# An antibody Fv at the surface of an Anaerolineae DNA-binding protein

The starting design was an antibody Fv modelled against a DNA-binding protein from Anaerolineae, with both variable domains meeting the target.

Target sequence: MPMHKNEDLHDCLTAVLTAQEAATLWGLSRNAVSDACRRGALRGRKSEKTWLVTVLDMLVYQRGRYWPDSIPDEIRPALDQAIAFMKDAE

Starting design: VH: EVQLVQSGAEVKKPGESLKISCKASGYISKNLIIGWVRQMPGKGLEWMGIIQPGKGSTRYSPSFQGQVTISADKSISTAYLQWSSLKASDTAMYYCARNNQDVNALDYWGQGTLVTVSS VL: DIQMTQSPSSLSASVGDRVTITCQASQDVNDYLNWYQQKPGKAPKLLIYDASRLHTGVPSRFSGSGSGTDFTLTISSLQPEDIATYYCQQVDGFSPPTFGQGTKVEIK

This is the structural model for those sequences.
């Protein structure tokens, strides 16, 4: 399936997750994600009964943790490819 | 409930190798993260590094990079700390602890392994 | 590396006293700071995470405050079982986690 370089990066980073989906991907509890949003540590938007965050919001939030695998396996290939494209562009 | 049980105390001579263990039991998440902490006699705590046994990935404090090896056997939920050639300055208590990813803190600790290295 | 400096190195207080221990980071660590208690001959125990959040099962006489570079652990009414060495730990994530040198608390 053909994909455009910039769209792959945008699709990866702008993907919207519920608190539960983000928790599942990052190996956290849903309450940990929701509480982080509630206290302002994790950027999010509350929709009805759930918090919504982007992949980018989670990556920014998790970057302050010294940990070898804070990047979910499910997004790592797309993220690594996007980073490689950015480095090649300059 | 997670319990961390470490291998017993060791008395060694300089130049000898050593591998100590930390076995996790109880409710073990596939995202288990084990850290190692050194405490020299009468001194404070020093963060050595961490491993996620499920992925085999490790991170070391710069002070310990190349000085020790952190490894794991995920089939038995066990992390290891290893020296290829012990020095007298390696004499210390070594703790393993679980890093709770929700709060990024060491919330369950092993009992410690005393390593004594003397001529 | 981020250096963590605790004050005082040791203190002696009476049962019921309010005890304050400080921790200063060499760089801004936001609120990514933990406090641990280590009783003599025992492994450390987590007391506080995210600078001010009390870990499950920790008595309410313990509290934490601060952000950025200056942090405080307070014991509102010192008890005999609080004899221990207390350690702060930064977990900023841009550098390896580091502990303060510890504060020894004794009963007069």
């Amino acid at each position: 399936m053909p994909m455009h370089k910039n769209e792959d990066l945008h699709d990866c980073l702008t993907a919207v997750l519920t608190a539960q989906e983000a928790a599942t991907l990052w190996g956290l509890s849903r309450n940990a994600v929701s509480d982080a949003c509630r206290r302002g540590a994790l950027r999010g938007r509350k929709s009805e009964k759930t918090w919504l965050v982007t992949v980018l919001d989670m990556l920014v939030y998790q970057r302050g943790r010294y940990w070898p695998d804070s990047i979910p396996d499910e997004i790592r290939p797309a993220l690594d490819q996007a980073i490689a494209f950015m480095k090649d562009a300059e | 409930e997670v319990q961390l049980v470490q291998s017993g105390a060791e008395v060694k001579k300089p130049g000898e190798s050593l591998k100590i263990s930390c076995k996790a039991s109880g409710y073990i998440s596939k995202n288990l993260i084990i850290g190692w902490v050194r405490q020299m006699p009468g001194k404070g705590l020093e963060w050595m590094g961490i491993i996620q046994p499920g992925k085999g990935s490790t991170r070391y404090s710069p002070s310990f990079q190349g000085q020790v090896t952190i490894s794991a056997d995920k089939s038995i939920s066990t992390a290891y700390l290893q020296w290829s050639s012990l020095k007298a300055s390696d004499t210390a208590m070594y703790y393993c602890a679980r890093n709770n990813q929700d709060v990024n803190a060491l919330d369950y600790w092993g009992q410690g392994t005393l390593v004594t290295v003397s001529s | 590396d981020i250096q963590m400096t605790q004050s005082p190195s040791s203190l002696s207080a009476s049962v019921g006293d309010r005890v304050t221990i400080t921790c200063q980071a060499s760089q801004d660590v936001n609120d990514y700071l933990n406090w641990y208690q280590q009783k003599p001959g025992k492994a450390p125990k987590l007391l506080i995470y995210d600078a001010s959040r009390l870990h499950t099962g920790v008595p309410s006489r313990f509290s934490g405050s601060g952000s950025g570079t200056d942090f405080t652990l307070t014991i509102s009414s010192l008890q005999p079982e609080d004899i221990a060495t207390y350690y702060c730990q930064q977990v900023d994530g841009f550098s390896p986690p580091t502990f303060g040198q510890g504060t020894k608390v004794e009963i007069k």

Binder residues carry the prefix VH or VL, unprefixed residues belong to the target, and numbering is sequential along each chain. All structures and changes in binding were computational predictions, not measurements.

Much of the interface surrounded the target loop Y66–P68. VH I33, VH I50 and VH Q52 lay against W67, while VH W47, VH R59, VL P96 and VL P97 gathered around Y66. Nearby, VL G93 formed a backbone hydrogen bond with G64. VH D102 hydrogen-bonded to S29 in a separate loop, and salt bridges joined VH K55 to D73 and VL D50 to R39.

## Around the Y66–P68 loop

The first design, VL P96Y in CDR-L3, left predicted binding unchanged. Proline had rested on Y66, whereas tyrosine met W67, and VH R59 also lost contact with Y66. One aromatic contact appeared to substitute for another, and the starting design remained the reference, the best design so far.

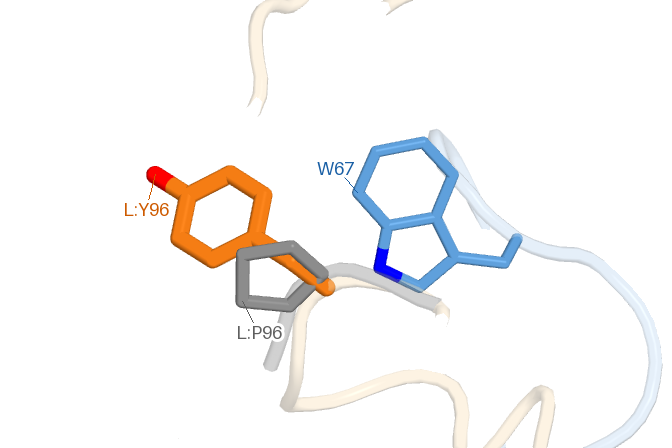
VL P96Y beside W67, with the old side chain in gray, the new one in orange and the target in blue. Here and below, any dashes link polar atoms that lie close in one sampled model; the text counts only contacts that most of the models share.

VH N104H in CDR-H3 was predicted neither to stabilize nor to destabilize the complex. Asparagine had leaned on R65; in a shifted pose, histidine contacted Y61, Q62, R63 and W67, hydrogen-bonding to Q62 and R63. The contacts did not explain why this richer network brought no benefit, and the edit was dropped.

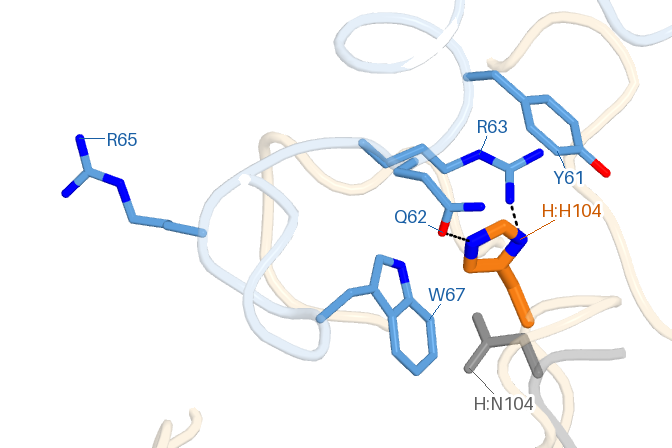
VH N104H with Y61, Q62, R63, R65 and W67.

With VH R59L in CDR-H2, predicted binding stayed level and the reference stood. Leucine exchanged the arginine's contacts with Y66 and P68 for one with W67, which VH I50 no longer reached. Nonpolar contact seemed merely to have been redistributed.

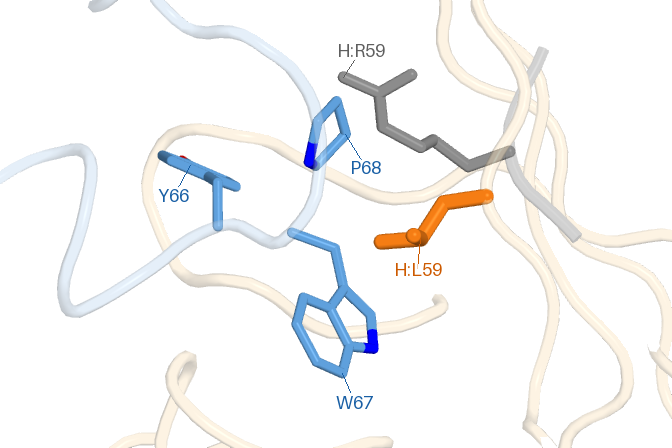
VH R59L with Y66, W67 and P68.

## Facing the W26–A32 segment

VH D102S in CDR-H3 reduced predicted binding and was discarded. Aspartate had hydrogen-bonded to both the backbone and side chain of S29 while resting against A32. The variant could not be placed reliably, but a shorter, neutral serine would plausibly struggle to make both bonds.

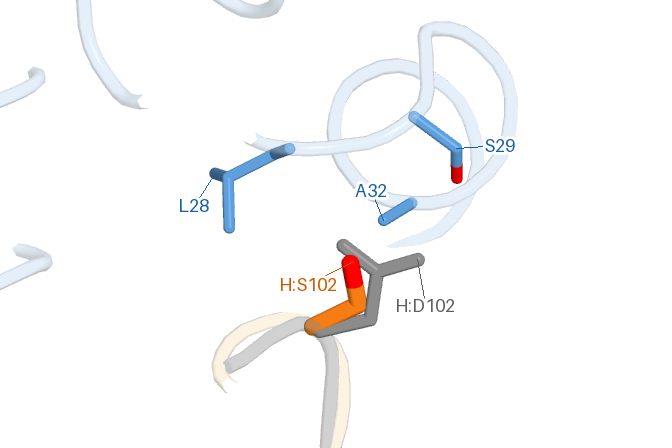
VH D102S laid onto the earlier pose, near L28, S29 and A32.

VH N31F/Q101R was predicted to stabilize the complex and became the reference. In CDR-H1, an asparagine that only grazed G27 gave way to a ring lying against W26 and G27. In CDR-H3, arginine replaced a loosely engaged glutamine, hydrogen-bonding to the W26 backbone and contacting W67. Both added nonpolar surface and a long hydrogen-bond donor could suit this helix end, although the design did not separate their effects.

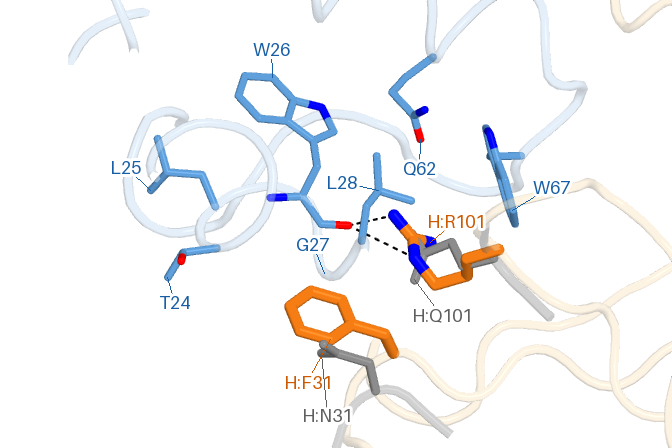
VH N31F/Q101R with target residues including W26, G27, Q62 and W67.

## The light-chain loops and CDR-H2

VL F94Y in CDR-L3 made no appreciable difference to predicted binding and was not retained. Phenylalanine had covered R63 and G64; tyrosine kept only G64, and the backbone bond between VL G93 and G64 disappeared. These losses were apparently tolerable.

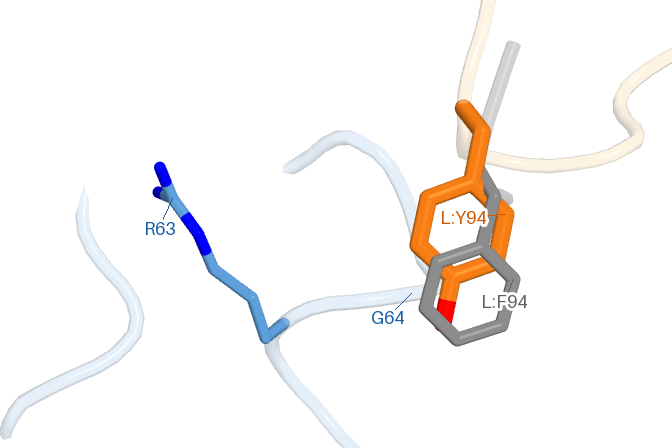
VL F94Y with R63 and G64.

The design combining VH S57G/VL Y32Q was expected to bind about as well as the reference, which was kept. Glycine gave up most of the serine's contact with P68, and VH K55 lost a salt bridge to D69. In CDR-L1, both tyrosine and glutamine only skirted R39 and R65, suggesting that little depended on that ring in this pose.

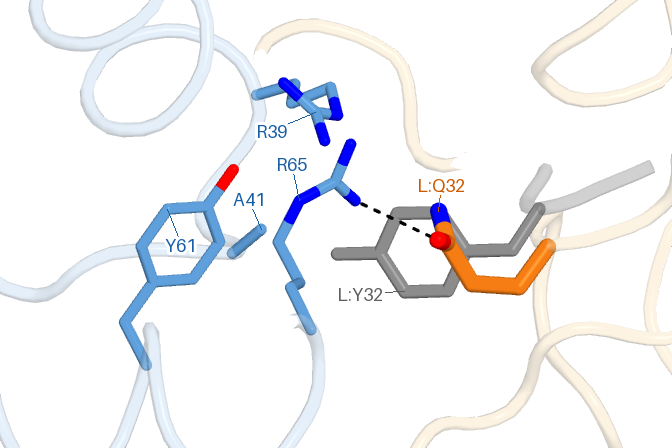
VL Y32Q with R39, A41, Y61 and R65.

VH Q52D in CDR-H2 was predicted to destabilize the complex and was set aside. Glutamine had only brushed P68 and D69, and aspartate found no lasting partner. Elsewhere, VH F31 parted from W26, VH I33 from W67 and VH I50 from P68. Repulsion between the new carboxylate and D69 may have loosened the surrounding interface.

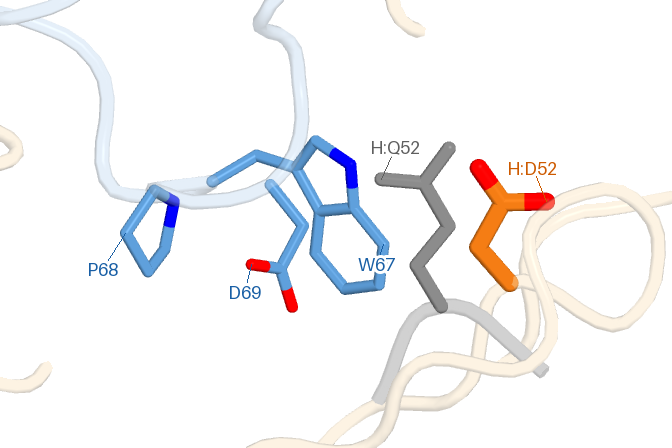
VH Q52D with W67, P68 and D69.

## Across the heavy-chain loops

Predicted binding was reduced by VH R101Y, so arginine stayed. Its hydrogen bond to the W26 backbone and its contact with W67 may have required a flexible, charged side chain that a rigid phenol could not mimic. The tyrosine variant's placement was too uncertain to confirm this.

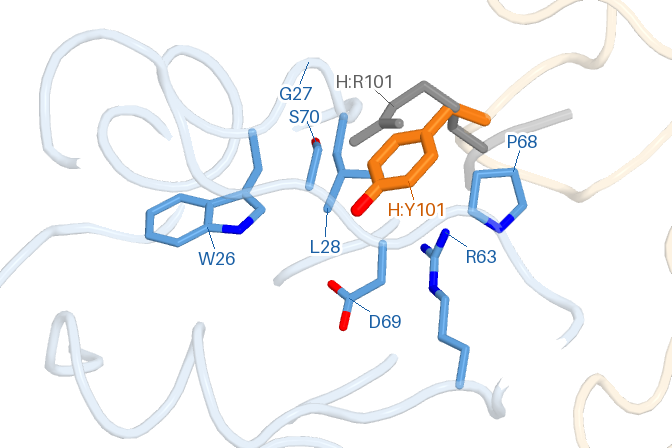
VH R101Y with target residues including W26, G27, R63 and P68.

VH F31N/D102S greatly reduced predicted binding and was not carried forward. It removed both the ring lying on W26 and G27 and the carboxylate bonded to S29. No dependable pose emerged, perhaps because neighbouring holds on the same target segment had been lost together.

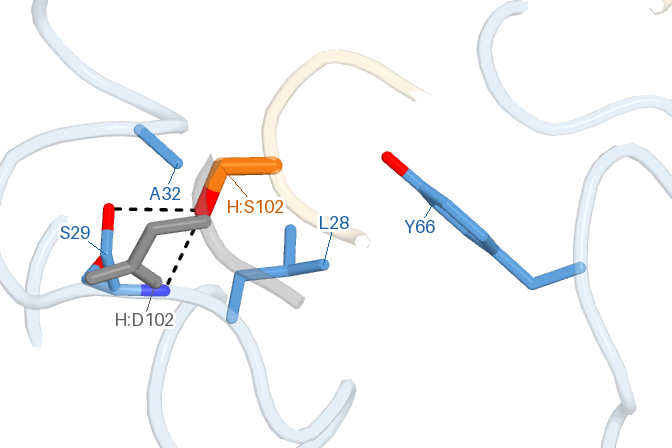
VH D102S with L28, S29, A32 and Y66.

The CDR-H2 design VH S57F/R59Y was expected to be a weaker binder, leaving the reference in place. Serine had touched P68, while arginine had contacted Y66 and hydrogen-bonded to the W67 backbone. Phenylalanine scarcely engaged the target, and tyrosine settled against R65. Contacts from VH I33 to W67, VH I50 to P68 and VH V103 to R65 also vanished. The paired rings may have been too bulky, though neither could be blamed individually.

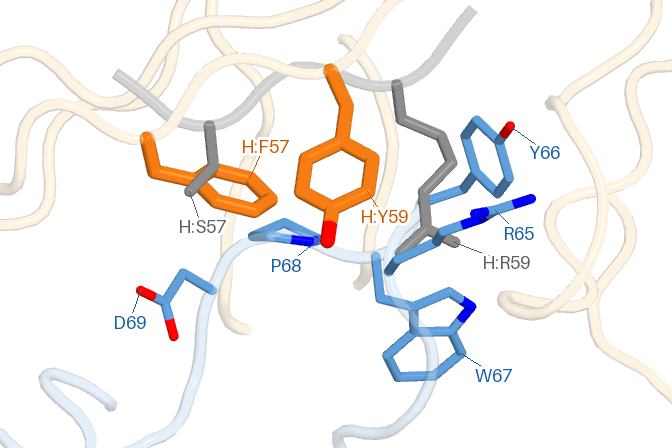
VH S57F/R59Y with R65, Y66, W67, P68 and D69.

VH D102S, now made alone on the VH N31F/Q101R reference, again reduced predicted binding and was rejected. Loss of the bonds to S29 remained the likely cause, although the pose was unresolved. The penalty was smaller than when VH F31N accompanied it, implying that the phenylalanine made a contribution of its own.

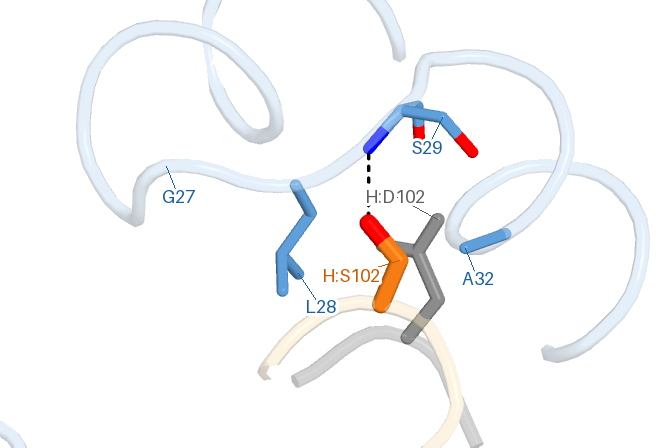
VH D102S with G27, L28, S29 and A32.

## Along R63–D69 and beside R39

VH Q52R/VL F94Y improved predicted binding, and both edits entered the reference. Arginine, like glutamine, lay at the fringe of P68 and D69, and tyrosine preserved the contacts with R63 and G64. New hydrogen bonds linked VH S57 to D69 and the VH R101 backbone to R65. Meanwhile, VH K55 lost its bonds to D69 and I71, along with its proximity to the like-charged R76. Since VL F94Y alone had been neutral, the gain probably required the arginine, whose charge could complement D69 where aspartate had opposed it.

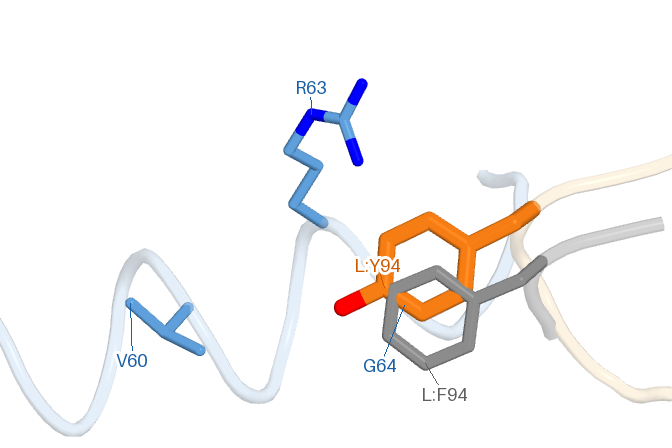
VL F94Y with V60, R63 and G64.

VL D50N in CDR-L2 left predicted binding unaltered and was not adopted. In this reference the aspartate hardly reached R39, so there was probably little pairing to lose. Asparagine rested against R39, while the VH R101 backbone bond to R65 was lost.

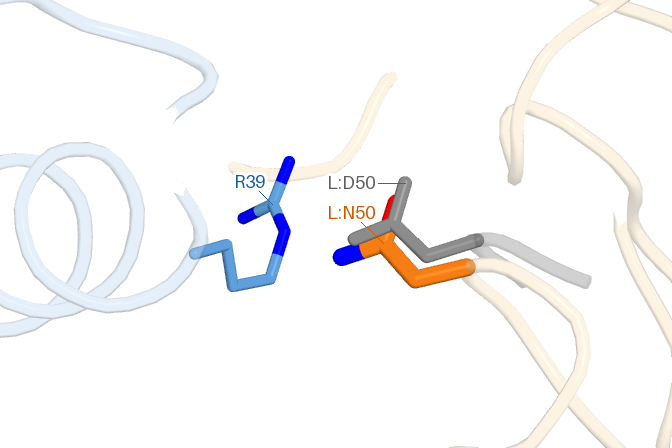
VL D50N with R39.

VH N104H/VL G93D was predicted to destabilize the complex, and neither edit was kept. Histidine met W67 where asparagine had skimmed R65. Aspartate lay against R65 but lacked the backbone hydrogen bond that glycine made with Y66 in this reference, and VH R101 lost its bond to R65. The earlier neutrality of VH N104H cast suspicion on replacing the small, flexible glycine, but that comparison involved a different reference.

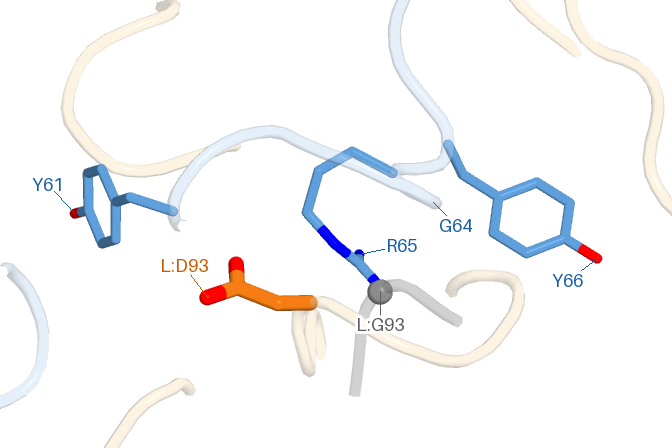
VL G93D with Y61, G64, R65 and Y66.

With VL Y94K, the design was expected to be a stronger binder and became the reference. Tyrosine had lain against R63 and G64, whereas lysine made only glancing contact with R63 and W67. The pose shifted: VH W47 moved from Y66 to W67, which VH I33 and VH I50 released, and the backbones of VH R101 and VH V103 gained hydrogen bonds to Y66 and R65, respectively. Lysine's own contacts did not explain the gain, which may have come from this reseating.

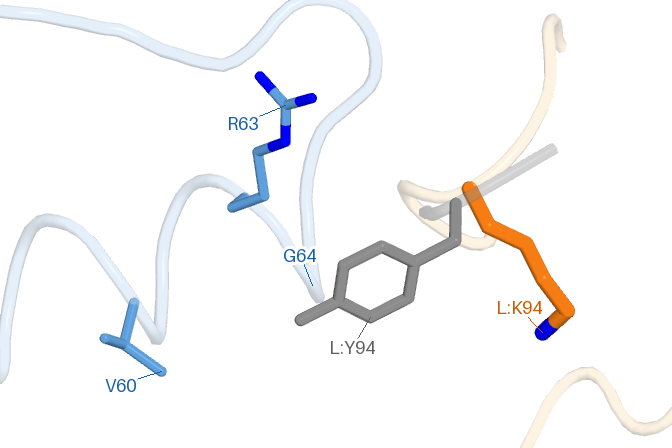
VL Y94K with V60, R63 and G64.

## The resulting interface

The best design overall carried VH N31F/Q52R/Q101R and VL F94K. It was expected to be a much stronger binder than the starting design, although its interface was predicted with only moderate confidence.

Final design: VH: EVQLVQSGAEVKKPGESLKISCKASGYISKFLIIGWVRQMPGKGLEWMGIIRPGKGSTRYSPSFQGQVTISADKSISTAYLQWSSLKASDTAMYYCARNNRDVNALDYWGQGTLVTVSS VL: DIQMTQSPSSLSASVGDRVTITCQASQDVNDYLNWYQQKPGKAPKLLIYDASRLHTGVPSRFSGSGSGTDFTLTISSLQPEDIATYYCQQVDGKSPPTFGQGTKVEIK

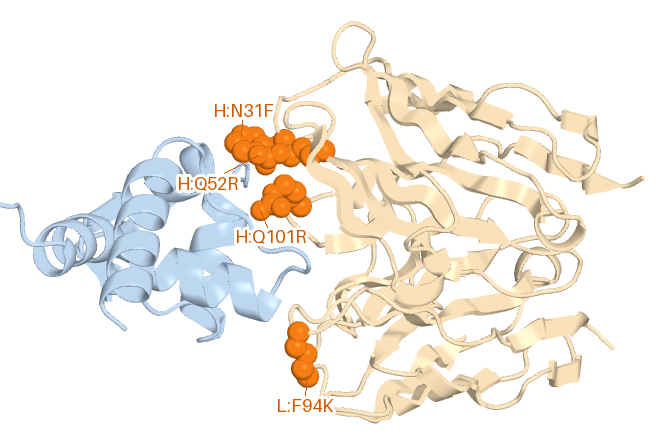
The whole final complex, with the target in pale blue, the binder in pale orange and side chains differing from the start as orange spheres.

The predictions favored a binder that held both W26–A32 and R63–P68. The first segment was best served by an aromatic ring at VH 31 against W26 and G27, arginine at VH 101 reaching the W26 backbone, and aspartate at VH 102 bonded to S29. The second was held by VH W47, VH I50, VH R59 and VL P96 around W67 and P68, and by backbone hydrogen bonds from CDR-H3 and VL G93. Positive charge appeared preferable at VH 52, and lysine outperformed tyrosine at VL 94. The predictions argued against serine at VH 102, tyrosine at VH 101 and aspartate at VH 52 and, less certainly because the edits came in pairs, against aromatic residues at VH 57 and VH 59 or aspartate at VL 93.